Tuning a helical minibinder against an ESAT-6-like protein

The starting design is a 64-residue minibinder, two helices joined by a loop, lying along the helices of an ESAT-6-like protein from Bacillota. The structures and binding outcomes described here all come from computation, and none has been measured.

Target: MDMEGILKVTPEHLLQTSGEFNNIGGQIRSLSEEMLSLIRGLSAVWEGEAAAAYGSKFDALSPDMDRLYRMVQEHVQDLQEMAGEYQKAESGSLEQGSGLESGIIV

Starting binder: MEEEEEKEKEKRSKLRELARRLIKPVRYIIQQAPFLPGISGEELEFLTSRLKEFLKILNKIAKI

Predicted structure:
Amino acid sequence: MDMEGILKVTPEHLLQTSGEFNNIGGQIRSLSEEMLSLIRGLSAVWEGEAAAAYGSKFDALSPDMDRLYRMVQEHVQDLQEMAGEYQKAESGSLEQGSGLESGIIV
Amino acid sequence: MEEEEEKEKEKRSKLRELARRLIKPVRYIIQQAPFLPGISGEELEFLTSRLKEFLKILNKIAKI
């Protein structure tokens, strides 16, 4: 589903986007941890190979990946809060007048 | 001896597969990060630069 060129924000779009980020962020963290475990188990055997060099670089990124995951989660929460705010405003506007577009301030 | 060598081959193969599985998810986050509501320029630069470095490592691991 392509939403390119569409600038209108809806509660449904915000919730869908937050769900996608949450799922993908969790996927990245889970797979990264599994890779780190494998790399650490292999580094004792892979002396002098690319695995040892990449293991060191991968391990050095681990604290940055934790920070990135938390940052993504914070923005996912912000998206969910924004969707809730739009839903409240949308419900209030619908009760006052049907057919009105979003953007009406109550 | 051969058993340990075979287990190491399996671990390397698993590692390559995991790296390949991560490439698309990481690219997605990089591509969508500029559209996050409220993201600061500092957060965006940090997120994209670290994930791009991560992609470089993933691409290399996928080929070992």

The binder's first helix runs from the target's Trp46 past Leu38, Met35 and Leu31 to Phe21. Its loop sits by the target's His75, and its second helix returns along Met71, Leu68, Leu61 and Tyr54. Most of the contact is hydrophobic. Each candidate below is made from, and compared with, the best design so far, called the parent sequence.

1. What happens with K11H and Y28R, both in the first helix? Prediction: computed binding goes down sharply. In the parent sequence, Lys11 lies against the target's Leu38 and Leu42, while Tyr28 touches Ile24 and hydrogen-bonds to Glu20. The candidate has no reliable placement on the target. Losing either the long lysine chain or the aromatic ring could be responsible.

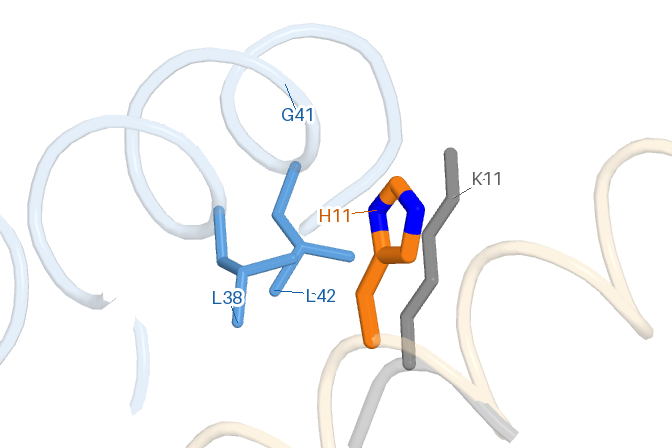
K11H near the target's Leu38, Gly41 and Leu42, with the old side chain gray, the new one orange and target residues blue. These views use one predicted model apiece and draw its polar contacts as dashes; the description keeps to bonds found in a majority of the models.

2. How does E53L, in the second helix, fare? Prediction: the candidate ranks higher. Glu53 only grazes the target's Leu61, whereas Leu53 packs against it. A nonpolar side chain probably suits this greasy neighbor better than a carboxylate does. E53L joins the parent sequence.

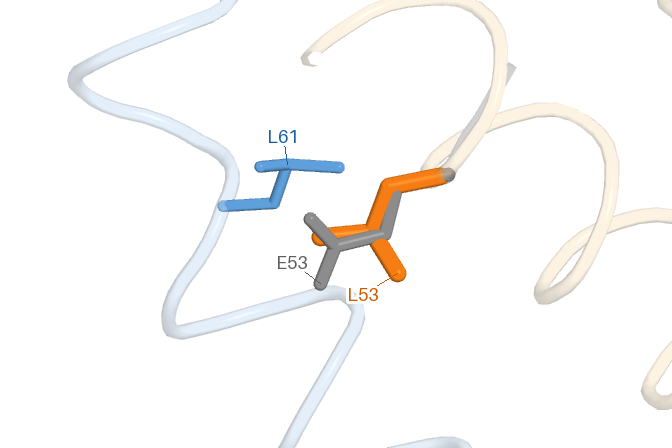
E53L beside the target's Leu61.

3. What about L18E in the first helix with L36Q in the loop? Prediction: the effect is strongly negative. Leu18 rests on the target's Glu34 and Met35, and the binder's Leu36 on Phe21 and His75. With both leucines made polar, the binding mode becomes uncertain. Lost hydrophobic contact is a plausible cause, but this pair cannot show at which site.

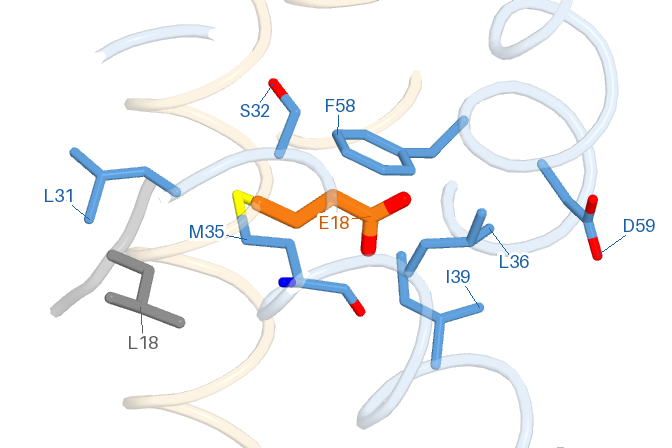
L18E laid onto the earlier design's pose, near target residues including Leu31, Ser32, Met35 and Ile39.

4. And if L18E is paired with K60E, in the second helix? Prediction: this candidate is expected to bind more tightly. The binder shifts, and its Leu15 leaves the target's Met35 for Gly41 and Leu42. Glu18 hydrogen-bonds to Ser37 and touches Leu38, despite the like charge of nearby Glu34. Glu60 keeps the contact Lys60 had with Tyr54, and may be more comfortable near the target's Lys57. Neither substitution can take sole credit, though the result casts suspicion on L36Q in the previous candidate. Both are carried forward.

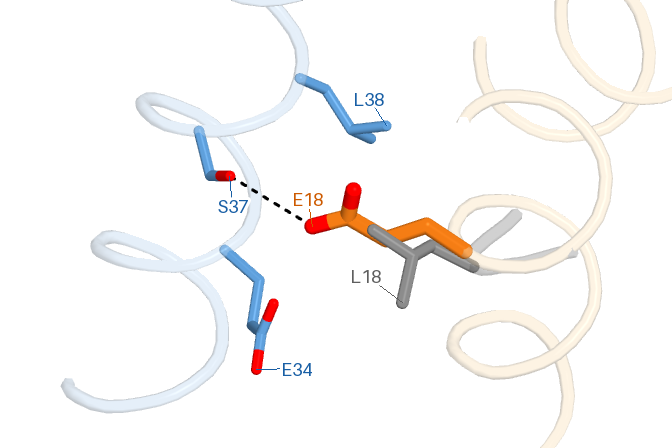
L18E with the target's Glu34, Ser37 and Leu38, the old binder laid onto the new pose.

5. What do L15H in the first helix and E60R in the second do? Prediction: the candidate ranks far lower. Leu15 nestles among the target's Leu38, Gly41, Leu42 and Val45, and Glu60 leans on Tyr54. No dependable pose emerges after the change. Histidine may be too polar for that patch, and arginine may be repelled by the target's Lys57.

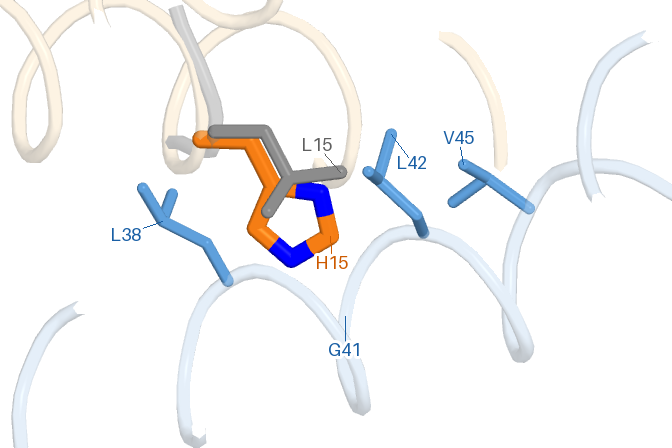
L15H laid onto the earlier design's pose, among the target's Leu38, Gly41, Leu42 and Val45.

6. How does the second helix take F46L and R50L? Prediction: computed binding drops steeply. Phe46 covers the target's Asp64, Arg67 and Leu68, while Arg50 lies along Leu61 and forms a salt bridge with Asp64. The candidate cannot be placed with confidence. Leucine offers neither the ring's broad face nor the positive charge, and either loss could matter.

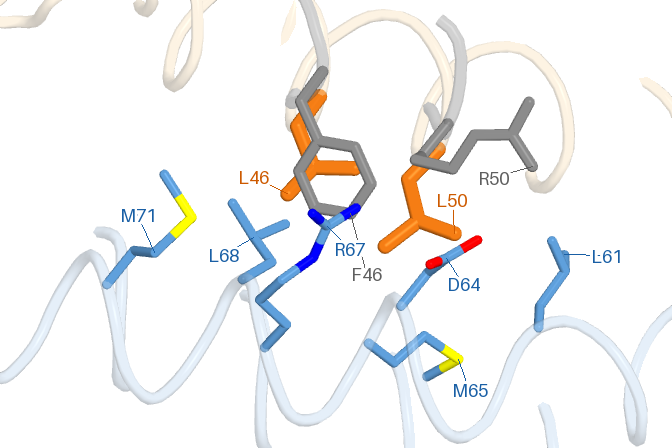
R50L and F46L facing target residues including Leu61, Asp64, Arg67 and Leu68.

7. What is the effect of L36Y alone, in the loop? Prediction: the candidate is expected to bind more weakly. Tyr36 touches the target's Glu20, Phe21 and Ile24, just as Leu36 does in the parent sequence. Elsewhere, the binder's Glu18 loses its hydrogen bond to Ser37 and Tyr28 leaves Gln27, while Arg50 gains Leu68. The larger ring may nudge the binder, but the local contacts do not explain the decline.

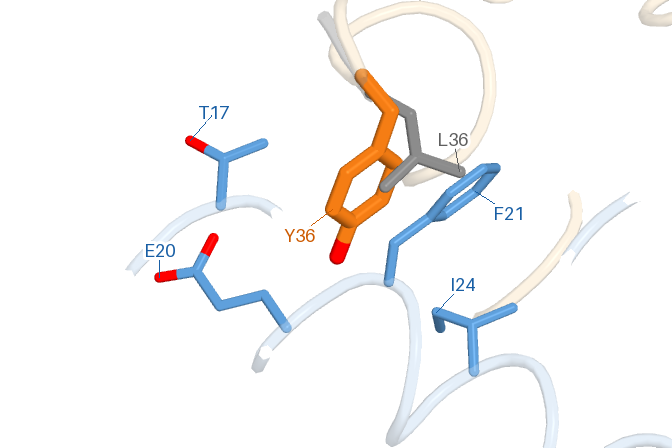
L36Y beside the target's Thr17, Glu20, Phe21 and Ile24.

8. What comes of E18M in the first helix plus I64Y at the binder's C-terminus? Prediction: the effect is large and negative. Met18 gives up the hydrogen bond to the target's Ser37 and spreads over Leu31, Glu34, Met35 and Leu38. Tyr64 touches Ala51, where Ile64 touched Trp46. The pose shifts, drawing the binder's Leu15 off Gly41 and Leu42. The extra packing at position 18 may not make up for those losses, though the two substitutions cannot be separated.

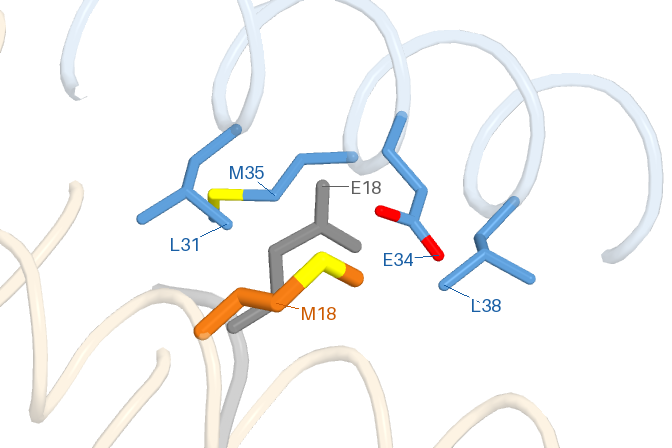
E18M with the target's Leu31, Glu34, Met35 and Leu38, the old binder laid onto the new pose.

9. Where do P25G in the first helix and E60D in the second lead? Prediction: computed binding stays about level. Pro25 just brushes the target's Leu31, and Gly25 just brushes Gln27, so little seems at stake there. Asp60 keeps the negative charge and the contact with the target's Tyr54, adding a hydrogen bond to it, while other contacts come and go. The parent sequence is retained.

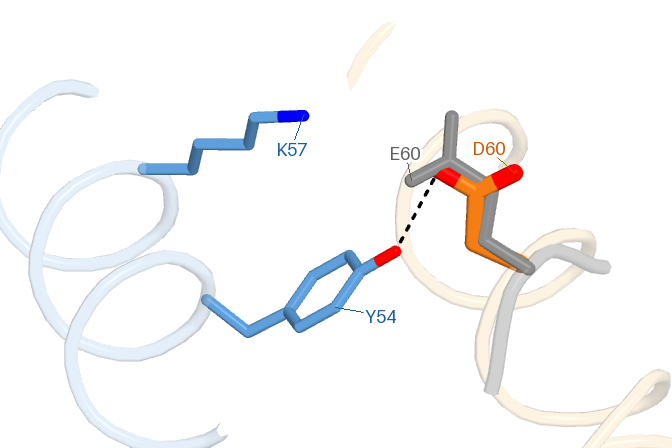
E60D near the target's Tyr54 and Lys57.

10. How about E18R in the first helix with L47M in the second? Prediction: computed binding goes up. Arg18 keeps the contacts with the target's Ser37 and Leu38, and turns the like-charge encounter with Glu34 into a salt bridge. Leu47 packs against the target's Leu68, while the longer Met47 also reaches Met71 and Val72. Both changes make chemical sense, although their shares of the gain are unknown. Both enter the parent sequence.

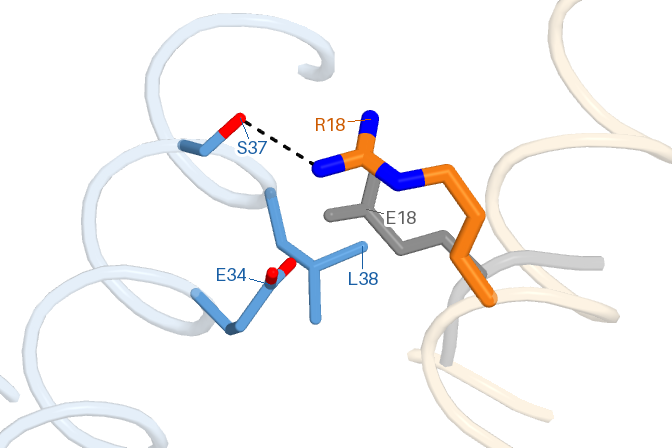
E18R beside the target's Glu34, Ser37 and Leu38.

11. What does E42G do, early in the second helix? Prediction: the ranking is essentially unchanged. Neither Glu42 nor Gly42 makes lasting contact with the target, which probably explains the indifference. The substitution is not kept.

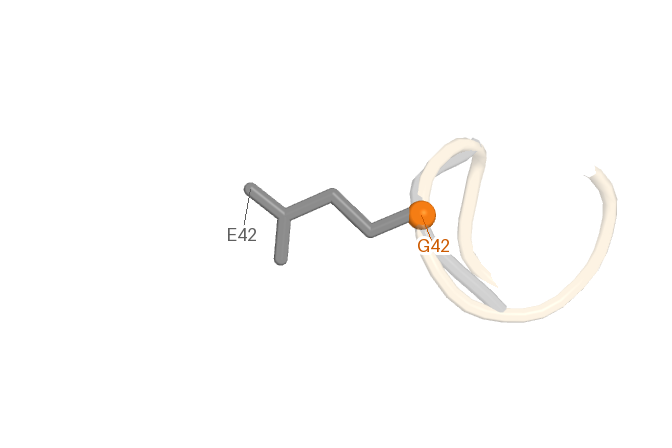
E42G, with no target residue close enough to be drawn.

12. What follows from E43K and F54M, both in the second helix? Prediction: the candidate is expected to bind far more weakly. Glu43 rests on the target's Met71 and hydrogen-bonds to His75. Phe54 sits among Leu31, Ser32, Met35, Phe58, Leu61 and Met65. The candidate has no convincing pose. Methionine may fill that pocket less well than a ring, but the charge reversal could equally be responsible.

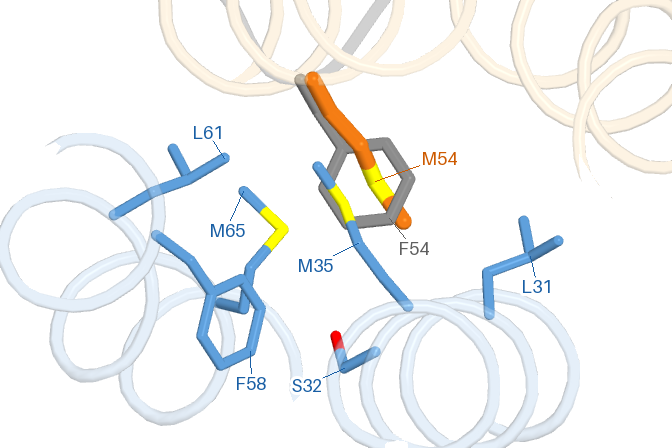
F54M among target residues including Leu31, Met35, Phe58, Leu61 and Met65.

13. How does I57D fare, further along the same helix? Prediction: it ranks much lower. Ile57 packs against the target's Met35 and Lys57, and with aspartate there the pose is no longer reliable. Although the lysine offers an opposite charge, a short carboxylate is probably costly to bury in such greasy surroundings.

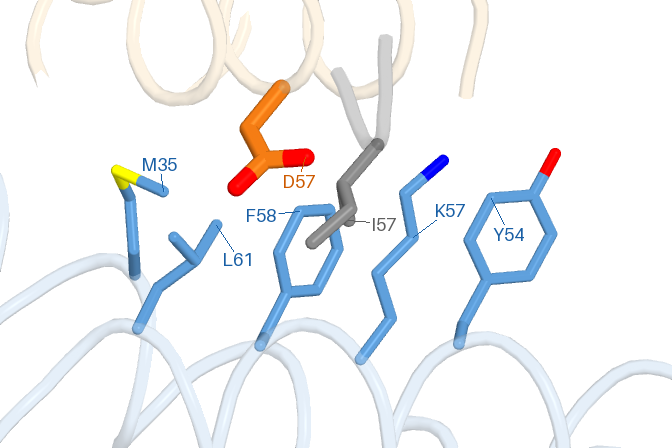
I57D near the target's Met35, Tyr54, Lys57, Phe58 and Leu61.

14. What about E43I together with F46E in the second helix? Prediction: computed binding falls a long way. Isoleucine cannot make Glu43's hydrogen bond to the target's His75. Glutamate removes Phe46's ring from Arg67 and Leu68 and brings a like charge toward Asp64. Either could explain why the candidate finds no clear seat on the target.

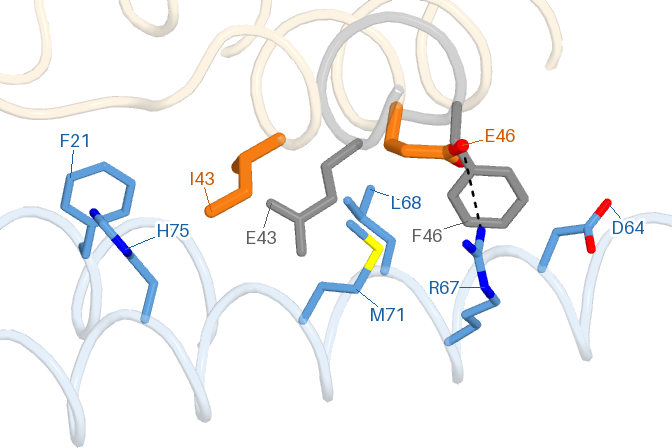
F46E and E43I facing target residues including Asp64, Arg67, Leu68, Met71 and His75.

15. And I29L in the first helix, combined with E43K? Prediction: the effect is heavily negative. Ile29 packs on the target's Ile24 and Ile28, and leucine keeps its greasiness while changing its shape. Lys43 replaces the glutamate that bonds to His75. The binding mode is again uncertain, and the recurrence of E43K makes it the likelier cause.

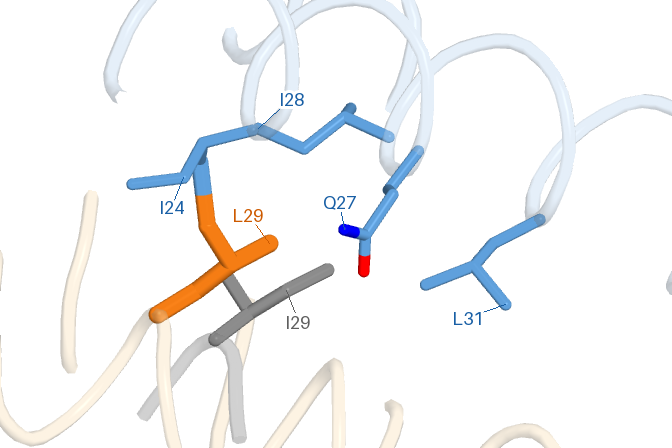
I29L near the target's Ile24, Gln27, Ile28 and Leu31.

16. What does E43K do by itself? Prediction: the candidate ranks far below the parent sequence. Replacing the glutamate that meets the target's Met71 and His75 is enough to leave the pose unresolved. A hydrogen-bond acceptor for His75 appears important, since the isoleucine candidate also fared badly. The earlier pairings with E43K therefore say little about F54M or I29L.

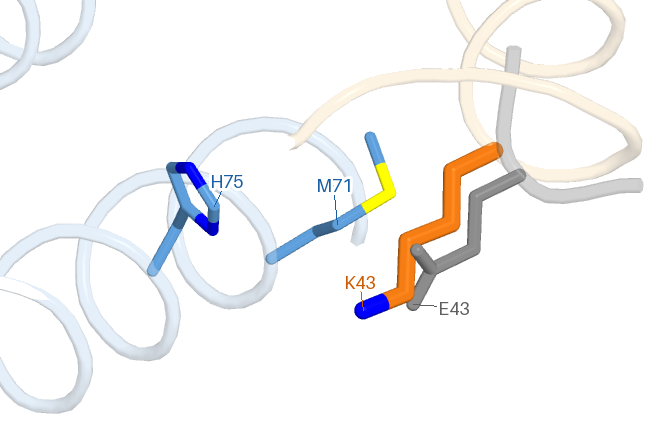
E43K beside the target's Met71 and His75.

The best design overall is candidate 10, which ranks far higher than the start and has a confidently predicted interface. It differs from the start by L18R, L47M, E53L and K60E.

Final binder: MEEEEEKEKEKRSKLRERARRLIKPVRYIIQQAPFLPGISGEELEFMTSRLKLFLKILNEIAKI

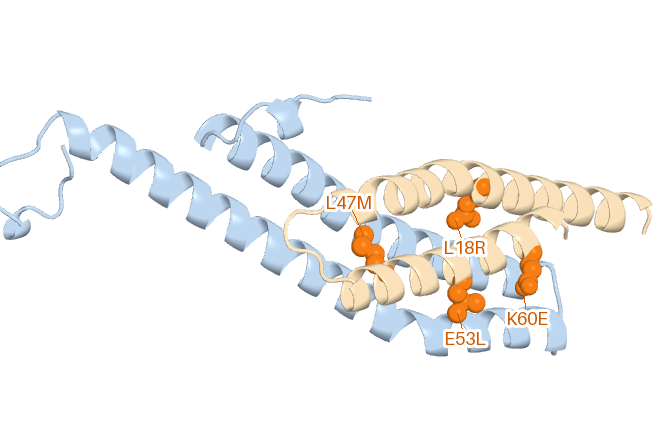
The final complex, with the target pale blue, the binder pale orange and side chains that differ from the start as orange spheres.

What does this target want from a binder? The predictions favor a long hydrophobic face. Single substitutions support the binder's Leu53 against the target's Leu61, Ile57 against Met35, and leucine over tyrosine at position 36 near Phe21. The modelled interface also rests on the binder's Leu15 by Leu38 and Leu42, Phe46 and Met47 by Leu68, and Phe54 in the pocket around Phe58, though none of these was changed alone.

Around that face, the predictions favor matched polar partners. The clearest is the binder's Glu43 with the target's His75. In the best design, the binder's Arg18, Arg50 and Glu60 also form salt bridges with the target's Glu34, Asp64 and Lys57, respectively. Positions 25 and 42 look tolerant. The changes to avoid are lysine at 43 and aspartate at 57 and, on the weaker evidence of paired substitutions, polar residues at 15 or 36 and loss of the ring at 46.